The starting design is a nanobody that sits against a largely helical face of its target, a Bacillota protein annotated for dinitrogenase iron-molybdenum cofactor biosynthesis. All structures and outcomes here are computed, and none has been tested by experiment.

Target: MLIAVSAFGKNQDSEVNPRLGRCEYFVLYDTDTDKYSSIDNTGRFSQGAAGIATASLLSNQKVQVVITGNIGPNAYTALEAAGIEVFTGAKGTAQDVIKDYQKDLLSKANAPNVGPHGR

Starting design: QVQLQESGGGLVQAGGSLRLSCAASGSVSENNPMGWYRQAPGKQREFVAISAGKFSFYAGSVKGRFTISRDNAKNTVYLQMNSLEPEDTAVYYCNVLAGVTEYWGQGTQVTVSA

Predicted complex (target, then binder):
């Protein structure tokens, strides 16, 4: 299972970036191999549609779970349609929040928790 | 590199319809988001619609009236604009996100007369 964390940096010890569509990187964790990797969030370069472009990127990478701070309505709709589970309110490092997820300590998003464009 | 060629703009009466087309050259696939933006005189360019993978999304002001579609074999995105209003008057720009670079078309003028 592939888990993505919105992050300021590429490494497992990078801080969570609370903004899903505008984060610099996704730190990826593969639960089957216990390996970390990263991708650049190219969706952040989309003017006015970063959340949607980001959701498409994660879907193309076959991400199944995304962990972030906040999610807006457009990104939430896209991720839900892609079958990607979203966990919000995450703080700390990418590895910390992945551990929190695996311990069932994070809240699954059932609705957006910020307005459009992360506001 | 990507180049975008827009077509289909013009003058139409309120309530009418137009179909915009945008053909992309270069390395573009269904995984590269393509979209439409517009800029009216004196206003900032605003998002209209985007096609990203299997998903299509719309600005609230055009939802239900405009439809984006994509022909991946032709690397072409379309914008069907129905029930046009004078407020839809703008230069319409196609764009594609290819990696870290957004590419933009030259724009096509849409003018909706009362």
């Amino acid at each position: 299972m592939l888990i993505a964390v919105s992050a300021f940096g590429k490494n497992q010890d990078s801080e969570v970036n609370p903004r899903l569509g505008r984060c610099e990187y996704f730190v990826l964790y593969d639960t089957d191999t216990d390996k970390y990797s990263s991708i650049d969030n190219t969706g952040r370069f989309s003017q006015g549609a970063a959340g949607i472009a980001t959701a498409s990127l994660l879907s193309n990478q076959k991400v199944q779970v995304v962990i972030t701070g906040n999610i807006g309505p457009n990104a939430y709709t896209a991720l839900e349609a892609a079958g990607i589970e979203v966990f919000t309110g995450a703080k700390g490092t990418a590895q910390d929040v992945i551990k929190d997820y695996q311990k069932d300590l994070l809240s699954k998003a059932n609705a957006p928790n910020v307005g459009p464009h992360g506001r | 590199q990507v180049q975008l060629q827009e077509s289909g703009g013009g003058l139409v009466q309120a309530g009418g319809s137009l179909r915009l087309s945008c053909a992309a050259s270069g390395s573009v696939s269904e995984n590269n988001p393509m979209g439409w933006y517009r800029q009216a005189p004196g206003k900032q360019r605003e998002f209209v619609a985007i096609s990203a993978g299997k998903f299509s999304f719309y600005a609230g002001s055009v939802k239900g009236r405009f439809t984006i579609s994509r022909d991946n074999a032709k690397n072409t995105v379309y914008l069907q604009m129905n029930s046009l209003e004078p407020e839809d008057t703008a230069v319409y720009y196609c764009n594609v996100l290819a990696g870290v670079t957004e590419y933009w078309g030259q724009g096509t003028q849409v003018t909706v007369s009362a």

Numbering runs sequentially along each chain, without an antibody scheme. In the binder's CDR1, N31 hydrogen-bonds to target N60, and P33 rests on target A53. In CDR2, I50, F55 and F57 cover a patch formed by the target's I52, T77, A78, A81 and A82. In CDR3, L97 and V100 lie against target F45. Binder E102 and the framework residues Y37 and F47 meet the target loop from S46 to A49.

What happens with three binder replacements, K to P at position 54, F to L at 55 and G to Y at 99? K54 has no steady contact, F55 lies on target A81 and A82, and G99 grazes target T42. The combination is predicted to be neutral. L55 keeps both alanine contacts, P54 brushes target S59, and Y99 meets target T42 and hydrogen-bonds to D40. Gains and losses may cancel, and the starting design remains the parent sequence.

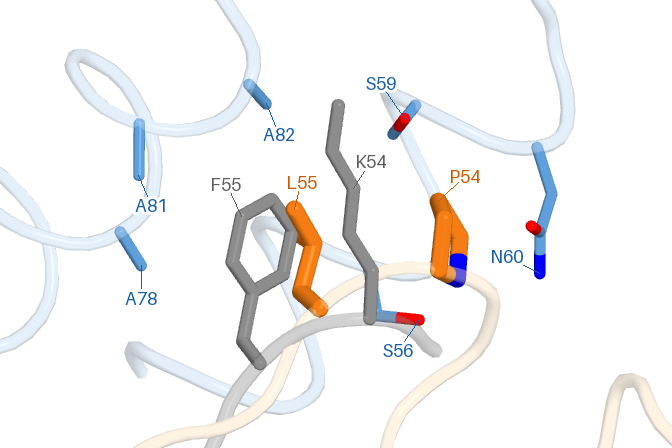
F to L at 55 and K to P at 54 near target S59, A81 and A82, with old side chains gray, new ones orange and target residues blue. Only one of the repeated predictions is pictured each time, with dashes for its possible hydrogen bonds; the discussion ignores those that don't recur across predictions.

What does L to F at position 97 do? The leucine rests against target F45. The variant is a poorer predicted binder, with no reliable pose. A rigid ring may not fit where leucine does.

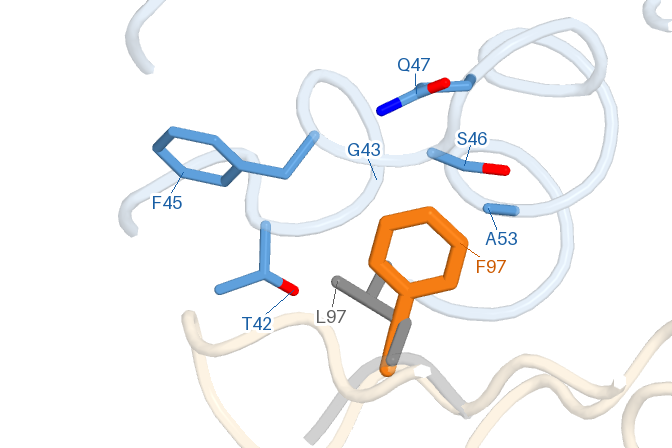
L to F at 97 near target F45 and S46.

How does G to L at position 53 fare? The glycine only skims target S56. This replacement is predicted to impair binding, and the model cannot place the binder with confidence. Leucine may crowd the helix or restrict a turn that glycine allows.

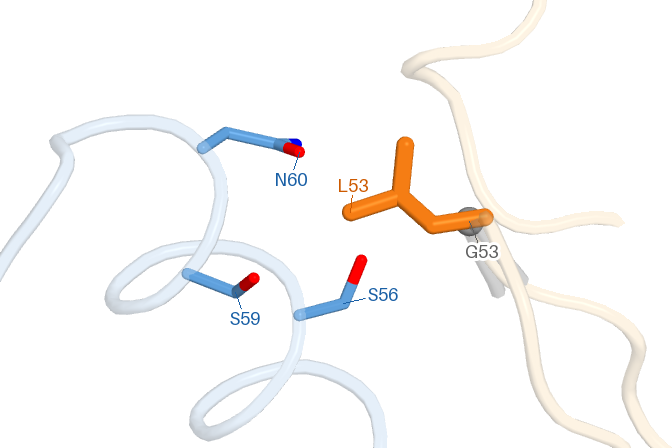
G to L at 53 near target S56, S59 and N60.

And V to P at position 100, where valine leans on target F45? This is predicted to be beneficial, and the variant becomes the parent sequence. Proline keeps that contact, while binder F55 gains target S56 and binder L97 gains target S46. Proline rings sit well against aromatic faces, and this one may also steady CDR3.

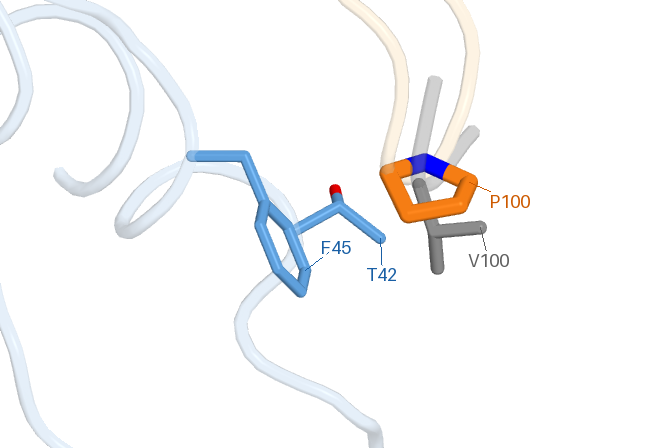
V to P at 100 near target T42 and F45.

What follows from F to K at position 57? The ring now lies on target I52, N74 and T77. The replacement is predicted to be highly deleterious, and no dependable pose emerges. Lysine probably covers this largely nonpolar patch poorly and brings a charge that is costly to bury.

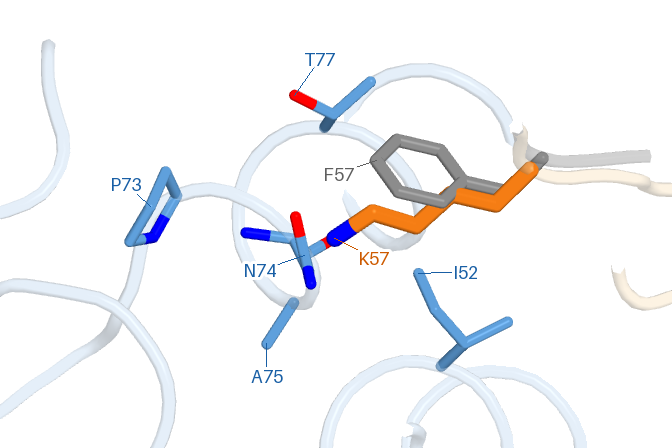
F to K at 57 near target I52, N74 and T77.

What about K to H at position 54, where lysine just reaches target S59? It is predicted to improve binding greatly and is carried forward. The backbones of binder H54 and A52 both form hydrogen bonds to target N60. Binder F47 gains target I52, F57 trades target N74 for A78, and L97 loses target S46. Since the new bonds come from the backbone, histidine may act by reseating the loop.

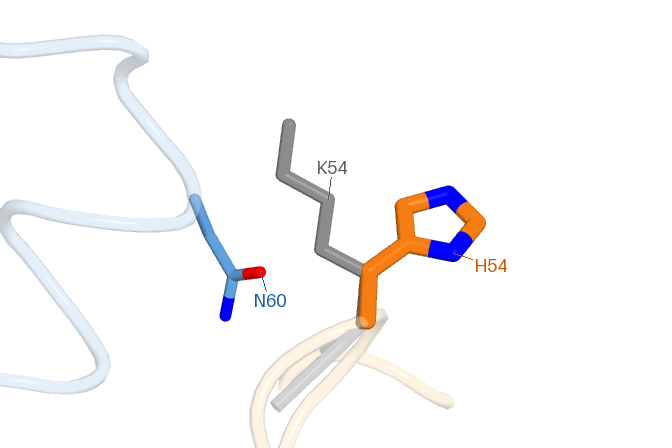
K to H at 54 near target N60.

How does P to I at position 33 turn out? The proline lightly touches target S56. The variant is a much poorer predicted binder and lacks a convincing pose. Proline may be holding CDR1 in shape.

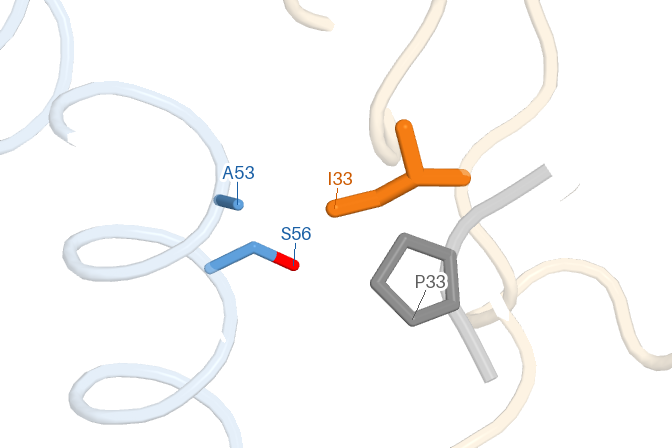
P to I at 33 near target A53 and S56.

What comes of F to T at position 55, G to N at 99 and P to D at 100? F55 covers target A55, S56, S59 and A82, G99 grazes target T42 and F45, and P100 rests on F45. Together they are predicted to be very harmful, leaving the pose uncertain. Polar groups replace nonpolar ones at two contact sites, a plausible cause, though no single replacement can be blamed.

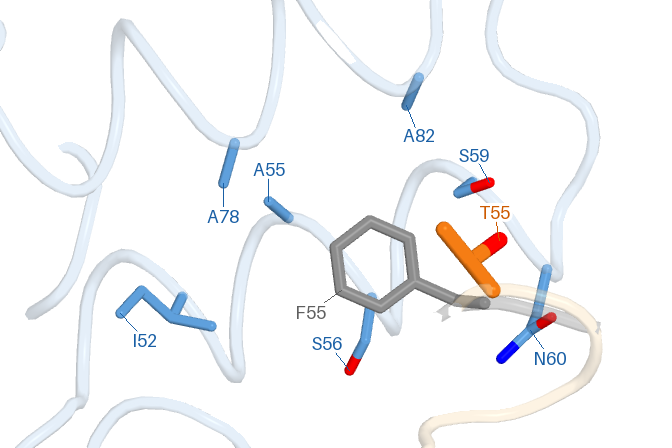
F to T at 55 near target A55, S56, S59 and A82.

What is the effect of I to L at position 50, whose side chain meets target I52? It is predicted to impair binding severely, with no trustworthy pose. The contacts do not explain so large an effect from a change in branching.

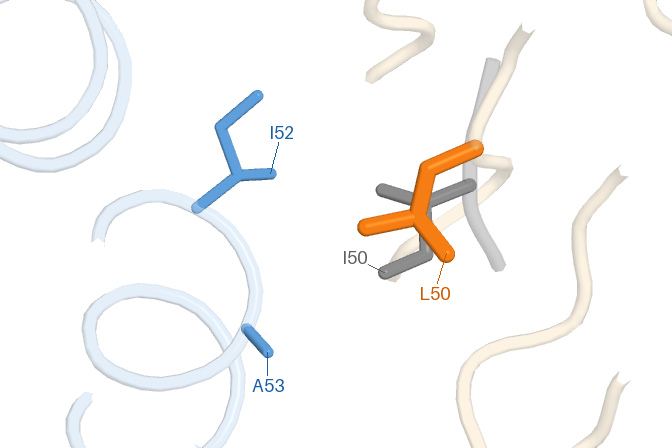
I to L at 50 near target I52 and A53.

How do A to G at position 52, H to T at 54 and P to V at 100 act together? Binder A52 and H54 bond to target N60 through their backbones, and P100 lies on target F45. The set is predicted to be strongly deleterious, and the binder finds no settled position. It removes both earlier beneficial replacements and may loosen CDR2, but these effects cannot be separated.

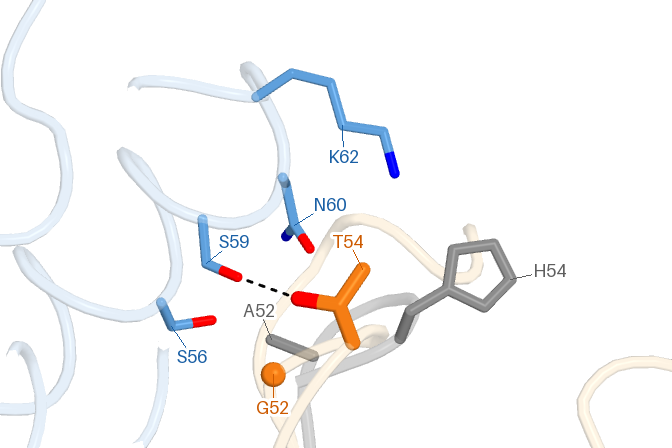
H to T at 54 and A to G at 52 near target S56, S59 and N60.

And L to K at position 97, where leucine still contacts target F45? Predicted binding is much poorer, without a reliable pose. With phenylalanine also disfavored, the site seems to prefer a nonpolar side chain of moderate size.

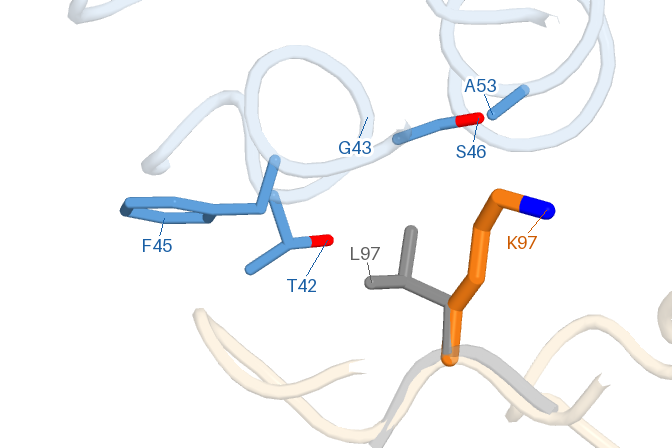
L to K at 97 near target F45 and S46.

What does N to L at position 31 bring? The asparagine now makes only glancing contact with target N60. The replacement is predicted to be helpful and joins the parent sequence. Leucine settles against N60, perhaps sheltering its hydrogen bonds with CDR2 from water.

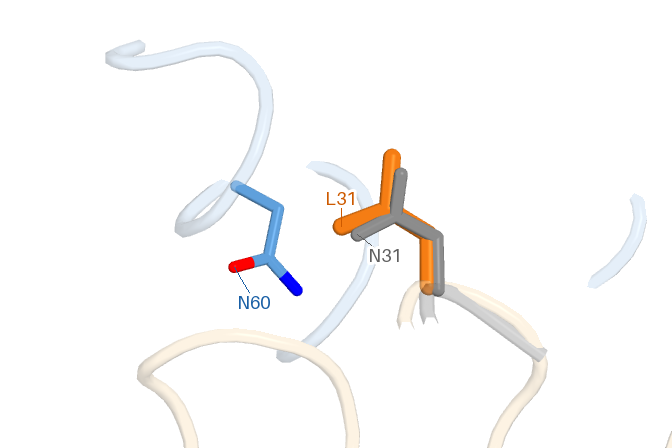
N to L at 31 near target N60.

How does P to I at position 33 behave in this parent sequence? The proline still just brushes target S56. Again the replacement is predicted to be very harmful. Isoleucine reaches target A53, but binder F55 loses target A55, suggesting that the change disturbs the neighboring loop.

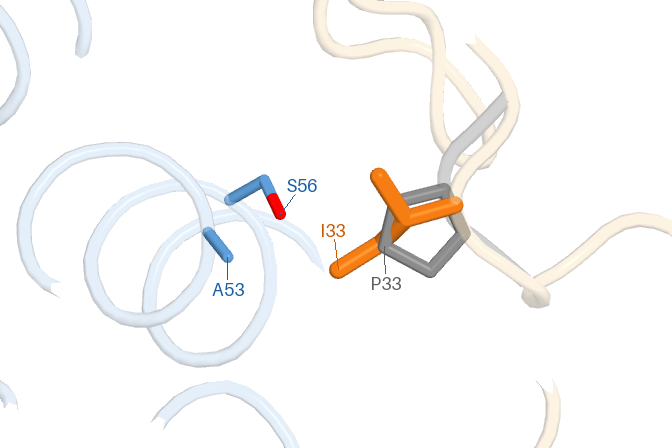
P to I at 33 near target A53 and S56.

What results from F to M at position 57, G to L at 99 and P to R at 100? F57 spans target I52, T77, A78 and A81, G99 skims target T42 and F45, and P100 sits on F45. The variant is a far poorer predicted binder. M57 misses A81, L99 has no steady partner, and binder F55 loses target A55. R100 keeps F45 and forms a salt bridge with target D40, but lies near the like charge of target R44. Lost packing and repulsion could both contribute.

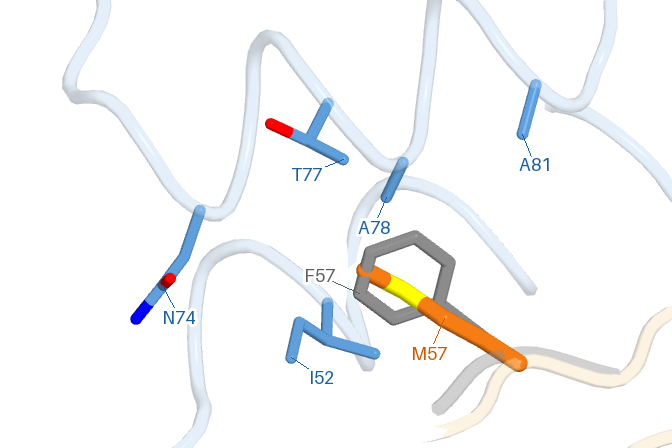
F to M at 57 near target I52, T77, A78 and A81.

What about N to D at position 32, which has no steady target contact? It is predicted to be highly deleterious, and the pose becomes unreliable. The contacts offer no explanation, although an effect on the shape of CDR1 is possible.

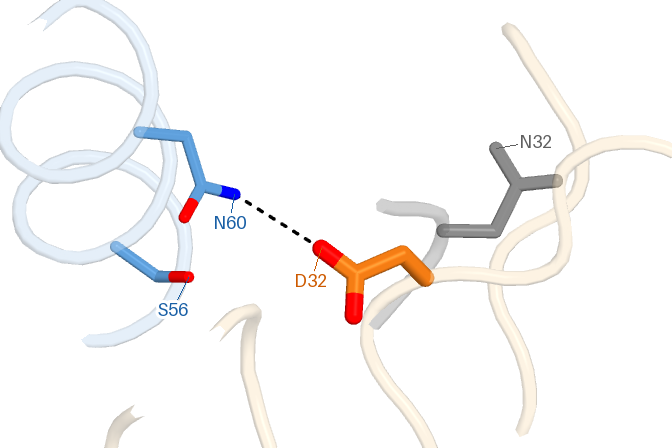
N to D at 32 near target S56 and N60.

What does F to L at position 57 do alone? The ring reaches target I52, T77, A78 and A81. This replacement is predicted to impair binding sharply. Leucine retains only I52 and A78, so the patch appears to need a broad side chain as well as a nonpolar one.

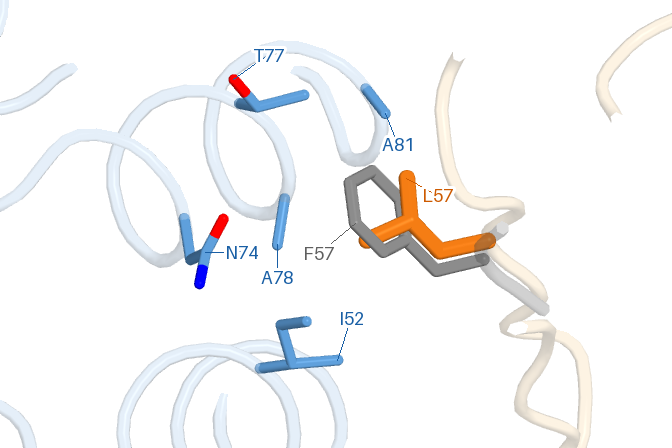
F to L at 57 near target I52, T77, A78 and A81.

What happens with I to L at position 50, S to R at 56 and Y to E at 58? Binder I50 contacts target I52, while binder S56 and Y58 have no steady partners. The variant is a better predicted binder, and all three replacements are kept. L50 touches target I52 and A53, and binder F55 gains target I52. Neither R56 nor E58 makes steady contact. Because L50 alone was strongly disfavored in an earlier parent sequence, its effect seems to depend on context, and no one replacement earns the credit.

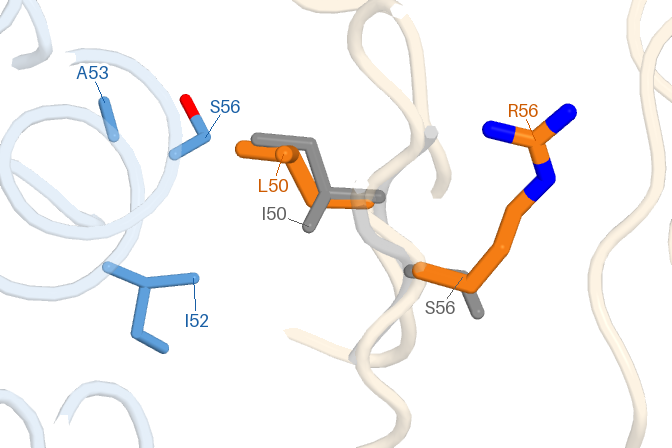
I to L at 50 and S to R at 56 near target I52, A53 and S56.

How does L to M at position 50 compare, given that leucine lies on target I52 and A53? It is predicted to be harmless, with no clear gain, so leucine stays. Methionine makes the same contacts and presumably fills the space similarly.

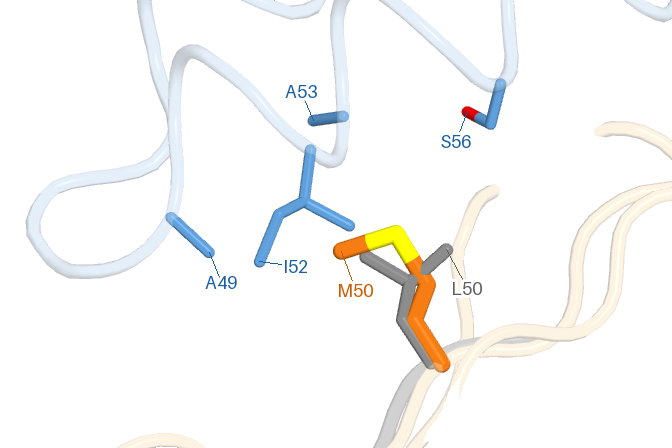
L to M at 50 near target I52 and A53.

What follows from P to N at position 33, G to F at 53 and G to M at 99? P33 grazes target S56, G53 target N60, and G99 target T42 and F45. The combination is predicted to impair binding greatly. N33 hydrogen-bonds to S56, while F53 and M99 press against the residues the glycines only skimmed. However, binder L31 loses target N60 and L50 loses target A53, so the new contacts may come at the expense of the existing fit.

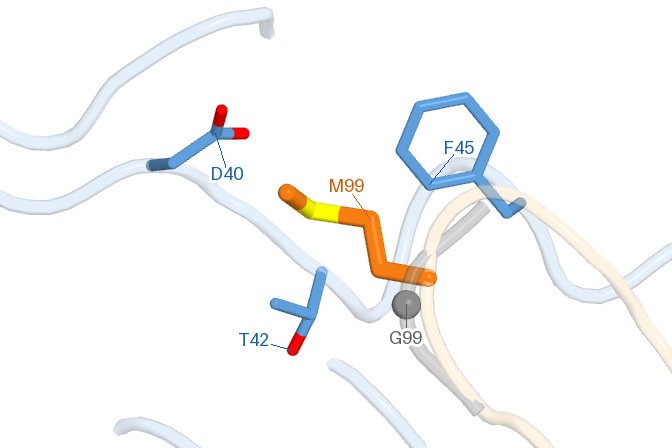
G to M at 99 near target D40, T42 and F45.

The best design overall carries L31, L50, H54, R56, E58 and P100. It is a far better predicted binder than the start, with a confidently modelled interface.

Final design: QVQLQESGGGLVQAGGSLRLSCAASGSVSELNPMGWYRQAPGKQREFVALSAGHFRFEAGSVKGRFTISRDNAKNTVYLQMNSLEPEDTAVYYCNVLAGPTEYWGQGTQVTVSA

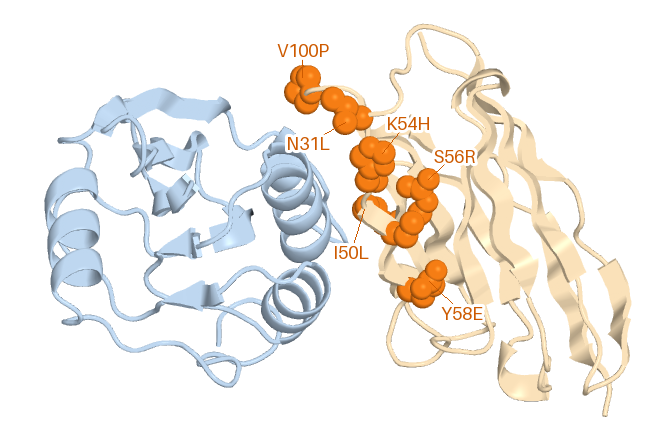
The whole final complex, with the target pale blue, the binder pale orange and side chains that differ from the start as orange spheres.

For this target, the predictions favor nonpolar packing with a few backbone hydrogen bonds. The patch at target I52, T77, A78 and A81 prefers phenylalanine at binder position 57, with F47, F55 and, in the final setting, leucine or methionine at 50 alongside. Target N60 is best met by binder L31 and the backbones of A52 and H54. Target F45 suits leucine at 97 and proline at 100, while binder Y37 and E102 hold the adjoining loop.

The predictions disfavor lysine or leucine at binder position 57, lysine or phenylalanine at 97, and aspartate at 32. They also favor keeping binder P33 and G53, even though both touch the target only lightly.